Biochemist: The target is a fimbrial protein, with this sequence: MANKLNNTRHLNIALLGGDHFAREGIAALLKNITPSMQITASFDNYAEIETILAAAPVDVIFLSGMEKYHAGYDCLKYIRKMKVLYPGVLICMYSAPANSWLWIRGEIDAYISLQDPLYHWRASVLKLVDSRYRPLKKPTALSLTPGEWRVLKELRKGLDMRYIAETEQLSYRRVSALKSSAIRKLGLRNKTDLLVFLTS

The starting minibinder is: MTRVERIAERLIRRFAQGNVGAMTSLKRYQAILSDSEFIELLSLVIASPRVPDVRREGLISSRRYARREARRRRERGESDD

Structural biologist: Every structure and every change in binding discussed here is a computed prediction, not a measurement.

Biochemist: What does Tyr65Ala do in the binder's fourth helix?

Structural biologist: It is predicted to diminish binding greatly. The tyrosine lies against the target's His20 and Phe21, while alanine keeps no lasting contact, probably because a methyl group cannot reach those rings.

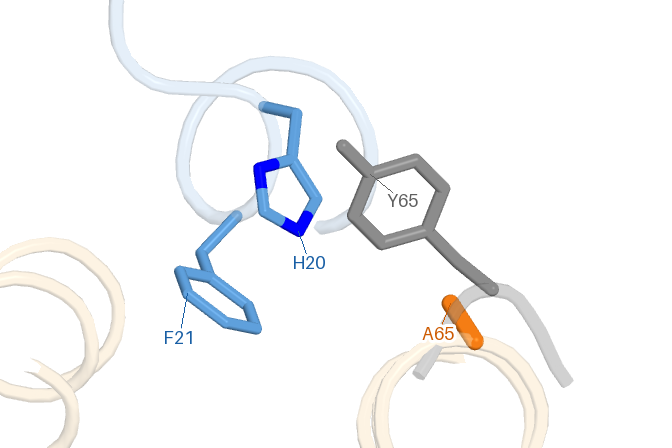
Tyr65Ala, with the old side chain gray, the new one orange, and target residues His20 and Phe21 blue. Only one of the repeated predictions is pictured each time, with dashes for its possible hydrogen bonds; the text counts only contacts that most of the models share.

Biochemist: And Gly21Leu, in helix 2?

Structural biologist: The predicted effect is negative. Glycine makes a backbone hydrogen bond with target Leu114. Leucine trades that for contact with target Gln115, and the binder's Val20 loses target Trp121, suggesting that the added bulk unseats this stretch.

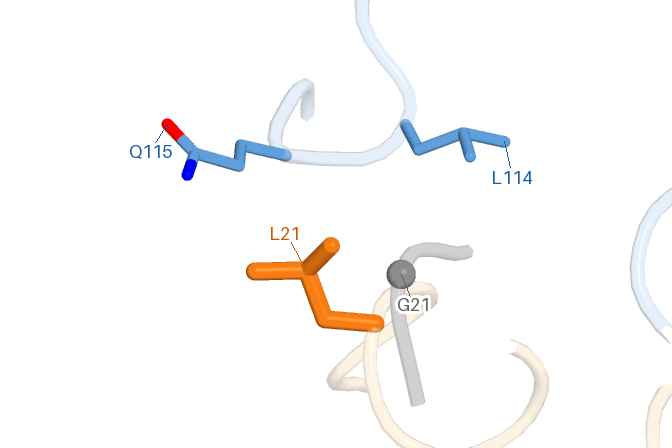
Gly21Leu beside target Leu114 and Gln115.

Biochemist: How does Tyr65Asn fare?

Structural biologist: It is disfavored by the calculation. Asn65 and the binder's Ser62 both gain hydrogen bonds to target Glu24, but these apparently do not repay the loss of tyrosine's contacts with target His20 and Phe21.

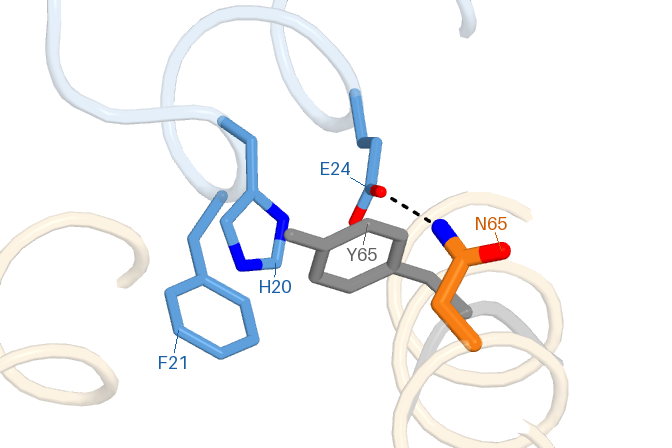
Tyr65Asn with target His20, Phe21 and Glu24.

Biochemist: What about Val20Leu, in helix 2?

Structural biologist: This substitution is predicted to boost binding. Leucine keeps valine's contacts with target Leu114 and Trp121 and also reaches Gly25, so it probably fills this hydrophobic patch better. The variant becomes the template, the best design so far, on which the next trial builds.

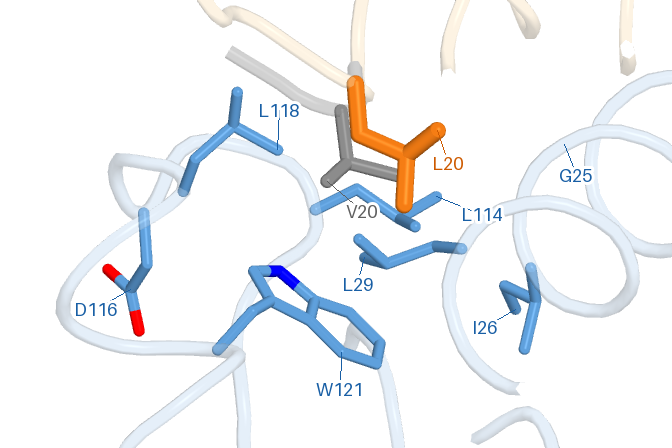
Val20Leu among target residues including Gly25, Leu114 and Trp121.

Biochemist: What comes of Gly21Thr + Lys27His, in the same helix?

Structural biologist: The calculation favors the pair, and both enter the template. Thr21 rests against target Leu114 and Gln115, while the binder's Asn19 gains contact with both and a hydrogen bond to the Gln115 backbone. Where lysine simply touches target Asp19, histidine adds a hydrogen bond to it and meets target Phe21. Neither substitution can be credited alone.

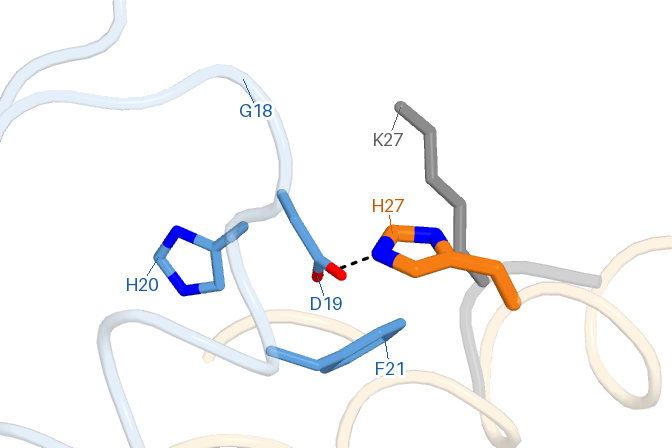
Lys27His with target Gly18, Asp19, His20 and Phe21.

Biochemist: And Asn19Thr + Phe38Ile, in a loop and helix 3 respectively?

Structural biologist: The predicted effect is strongly negative. Thr19 still touches target Gln115 but loses the hydrogen bond and the Leu114 contact. Isoleucine gives up phenylalanine's hold on target Phe21, and the binder's His27 loses both that ring and its bond to target Asp19. New contacts with target Leu118 and Ala28 evidently fail to compensate, though the blame cannot be divided between the substitutions.

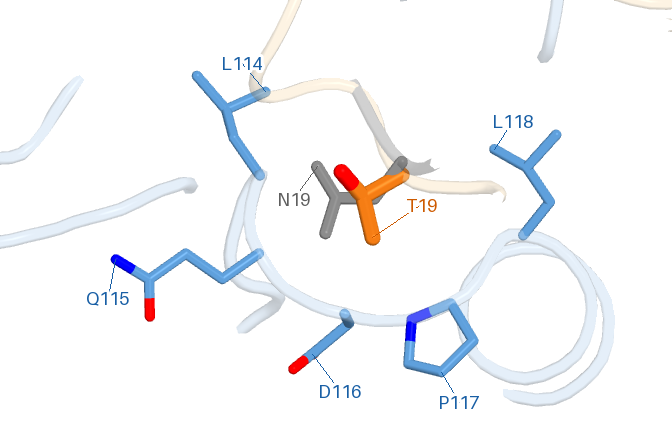
Asn19Thr beside the target segment from Leu114 to Leu118.

Biochemist: What happens with Leu26Ser + Tyr65Met, in helices 2 and 4?

Structural biologist: Together they are predicted to diminish binding. The binder sits differently, with Ser26 touching target His20 and Phe21, where leucine meets only Phe21. Methionine loses tyrosine's contact with His20. That fits a preference for a ring at binder position 65, but the serine may also contribute.

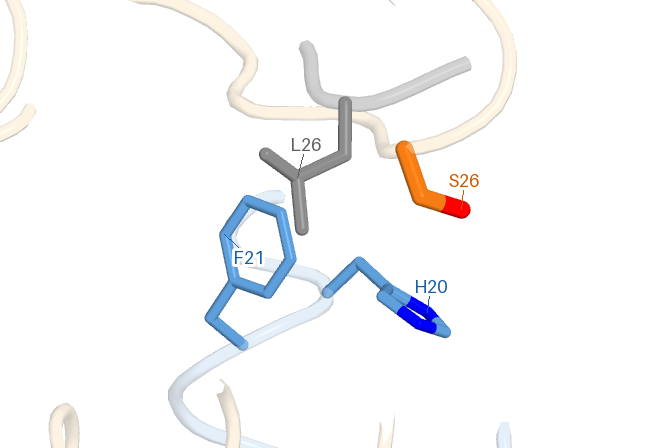
Leu26Ser with target His20 and Phe21, the old binder overlaid on the new pose.

Biochemist: How about Gly58Lys, in helix 4?

Structural biologist: It is heavily disfavored by the calculation. Glycine only grazes target Glu24 and Ala28, and with lysine the binder cannot be placed reliably. There may be no room for a long side chain so near the target helix.

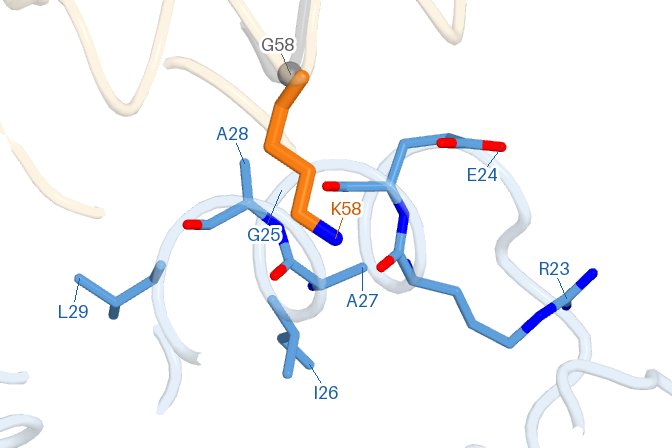
Gly58Lys overlaid on the earlier design's pose, with target residues including Glu24 and Ala28.

Biochemist: What does Gln30Val do in helix 2?

Structural biologist: It is predicted to diminish binding sharply. Glutamine lies against target Phe21, whereas the valine variant has no dependable docked arrangement. A short, beta-branched side chain might reach poorly or strain the helix.

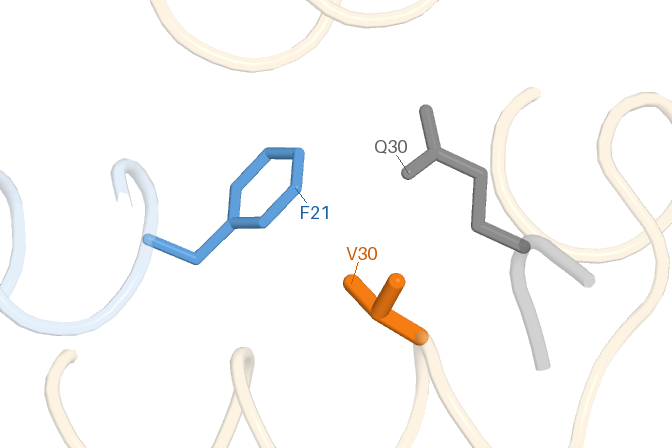
Gln30Val with target Phe21.

Biochemist: And Met23Asp + His27Glu, also in helix 2?

Structural biologist: The predicted effect is large and negative. In the template, Met23 touches target Phe21 and Gly25, and His27 engages target Asp19 and Phe21. Neither replacement holds a contact, and the binder shifts. Carboxylates plausibly suit neither the nonpolar ring nor the like-charged Asp19.

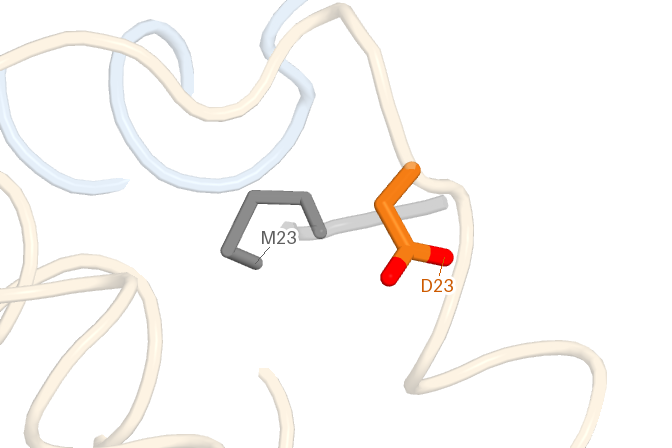
Met23Asp, the old binder overlaid on the new pose, with no target residue near enough to draw.

Biochemist: What about Leu20Ser?

Structural biologist: The calculation strongly disfavors it. Leucine nestles among target Gly25, Leu114, Leu118 and Trp121, with a backbone hydrogen bond to Leu114. Serine yields no trustworthy placement, presumably because it is too small and polar for that patch.

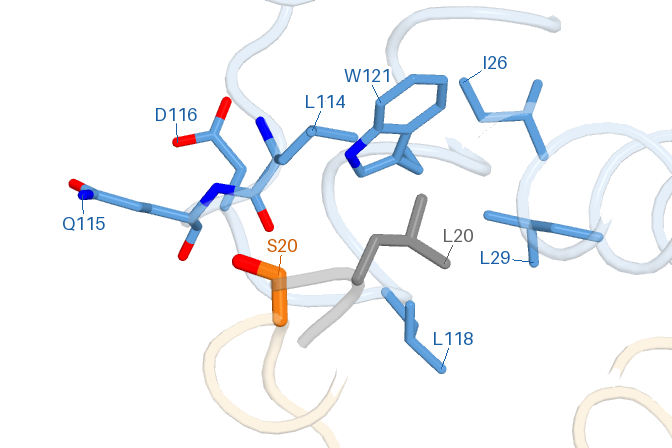
Leu20Ser overlaid on the earlier design's pose, with target residues including Leu114, Leu118 and Trp121.

Biochemist: How does Arg55Leu fare in helix 4?

Structural biologist: Its predicted effect is positive, and it joins the template. Both side chains contact target Leu118, but leucine may be the better partner for being nonpolar. The gain comes even though binder Leu20 loses target Leu118, and binder Asn19 loses target Leu114 and its hydrogen bond to Gln115.

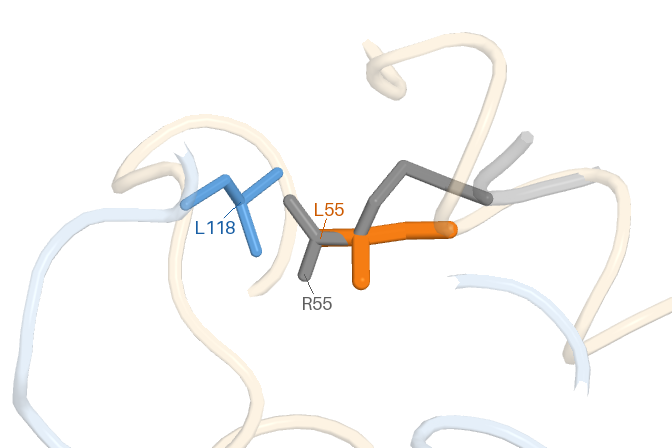
Arg55Leu with target Leu118.

Biochemist: And Thr24Val, in helix 2?

Structural biologist: Predicted binding is essentially unchanged, so the template keeps threonine. Both residues merely brush target Asp19, Ala22 and Leu114, with valine also skimming Met66. The hydroxyl seems to matter little here.

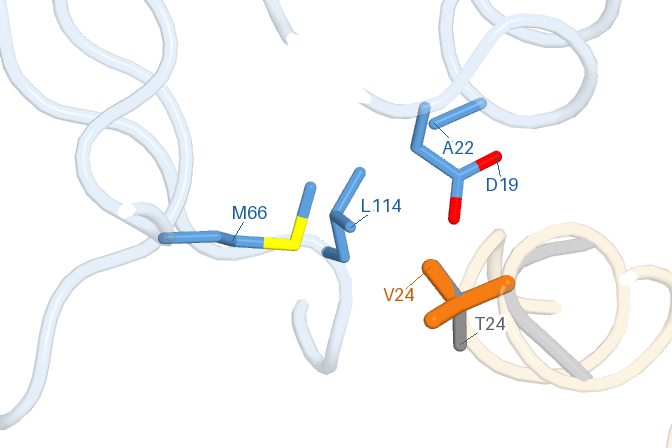
Thr24Val with target Asp19, Ala22, Met66 and Leu114.

Biochemist: What comes of Gln30Tyr + Phe38Tyr?

Structural biologist: The predicted effect is about neutral, and the template stands. Both tyrosines touch target Phe21, as the residues they replace do. Binder Tyr65 gains contact with that ring while His27 loses it and target Asp19, so the changes may cancel.

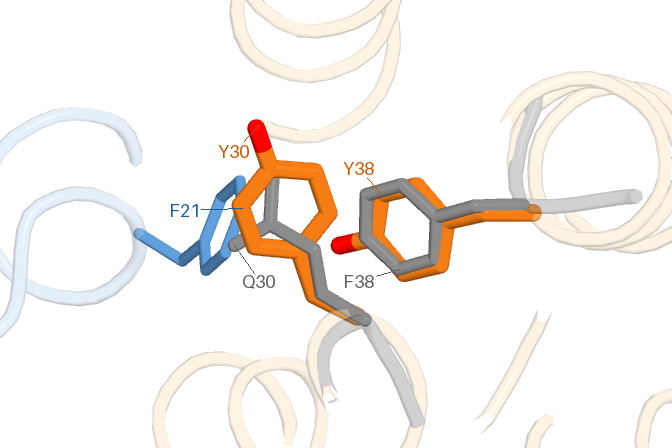
Gln30Tyr + Phe38Tyr with target Phe21.

Biochemist: How about Leu20Gln + Met23Ser?

Structural biologist: This pair is predicted to diminish binding. The binder repositions, and Gln20 leaves leucine's hydrophobic patch for glancing contact with target Met66 and Ser95. Ser23 keeps target Phe21 and hydrogen-bonds to Asp19, but lacks methionine's contact with Gly25. The polar gain appears not to cover the lost nonpolar packing.

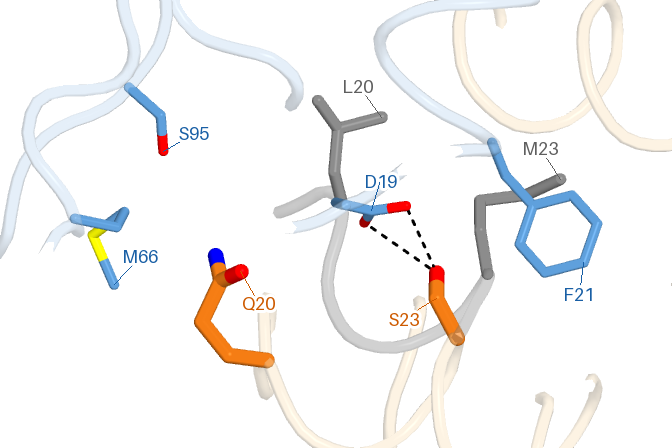
Leu20Gln + Met23Ser with target Asp19, Phe21, Met66 and Ser95, the old binder overlaid on the new pose.

Biochemist: And Gln30Phe?

Structural biologist: The calculation is largely indifferent, so glutamine stays. Phenylalanine preserves the contact with target Phe21, which binder Tyr65 now also reaches, while His27 loses some contact with target Asp19. Given the valine and tyrosine variants, reach or shape seems to count more than polarity here.

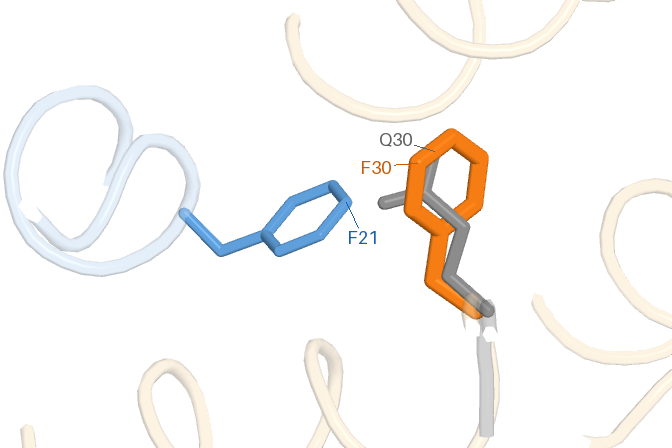
Gln30Phe with target Phe21.

Biochemist: Which design comes out best overall?

Structural biologist: The one carrying Val20Leu + Gly21Thr + Lys27His + Arg55Leu. The calculation favors it greatly over the start and models its interface with confidence.

Its sequence is: MTRVERIAERLIRRFAQGNLTAMTSLHRYQAILSDSEFIELLSLVIASPRVPDVLREGLISSRRYARREARRRRERGESDD

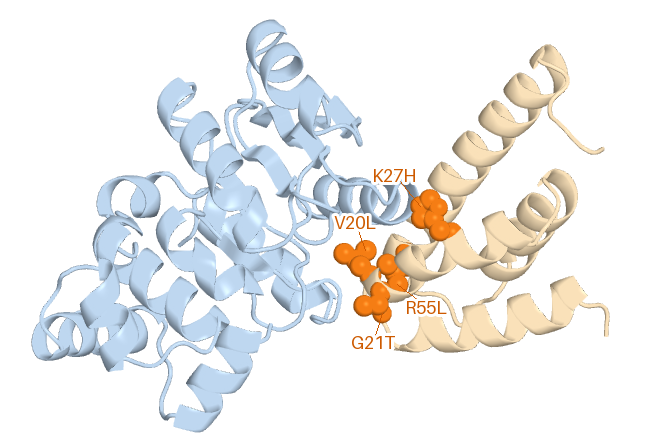
The final complex, with the target pale blue, the binder pale orange, and side chains that differ from the start as orange spheres.

Biochemist: So what does this target want from a binder?

Structural biologist: The predictions favor covering two nonpolar areas. One, around target Leu114, Leu118 and Trp121, prefers leucines at binder positions 20 and 55, with backbone hydrogen bonds from positions 20 and 21 to Leu114. The other is target Phe21, surrounded by the binder's Met23, Leu26, Phe38 and a glutamine or aromatic residue at 30, with Tyr65 against neighboring target His20. Binder Thr21 and His27 are favored as a pair, the histidine hydrogen-bonding to target Asp19.

The predictions argue against leucine at binder position 21, valine at 30, lysine at 58, and acidic residues at 23 and 27 together. They also disfavor exchanging the large side chains at 20 and 65 for small or more polar ones, even when new hydrogen bonds appear.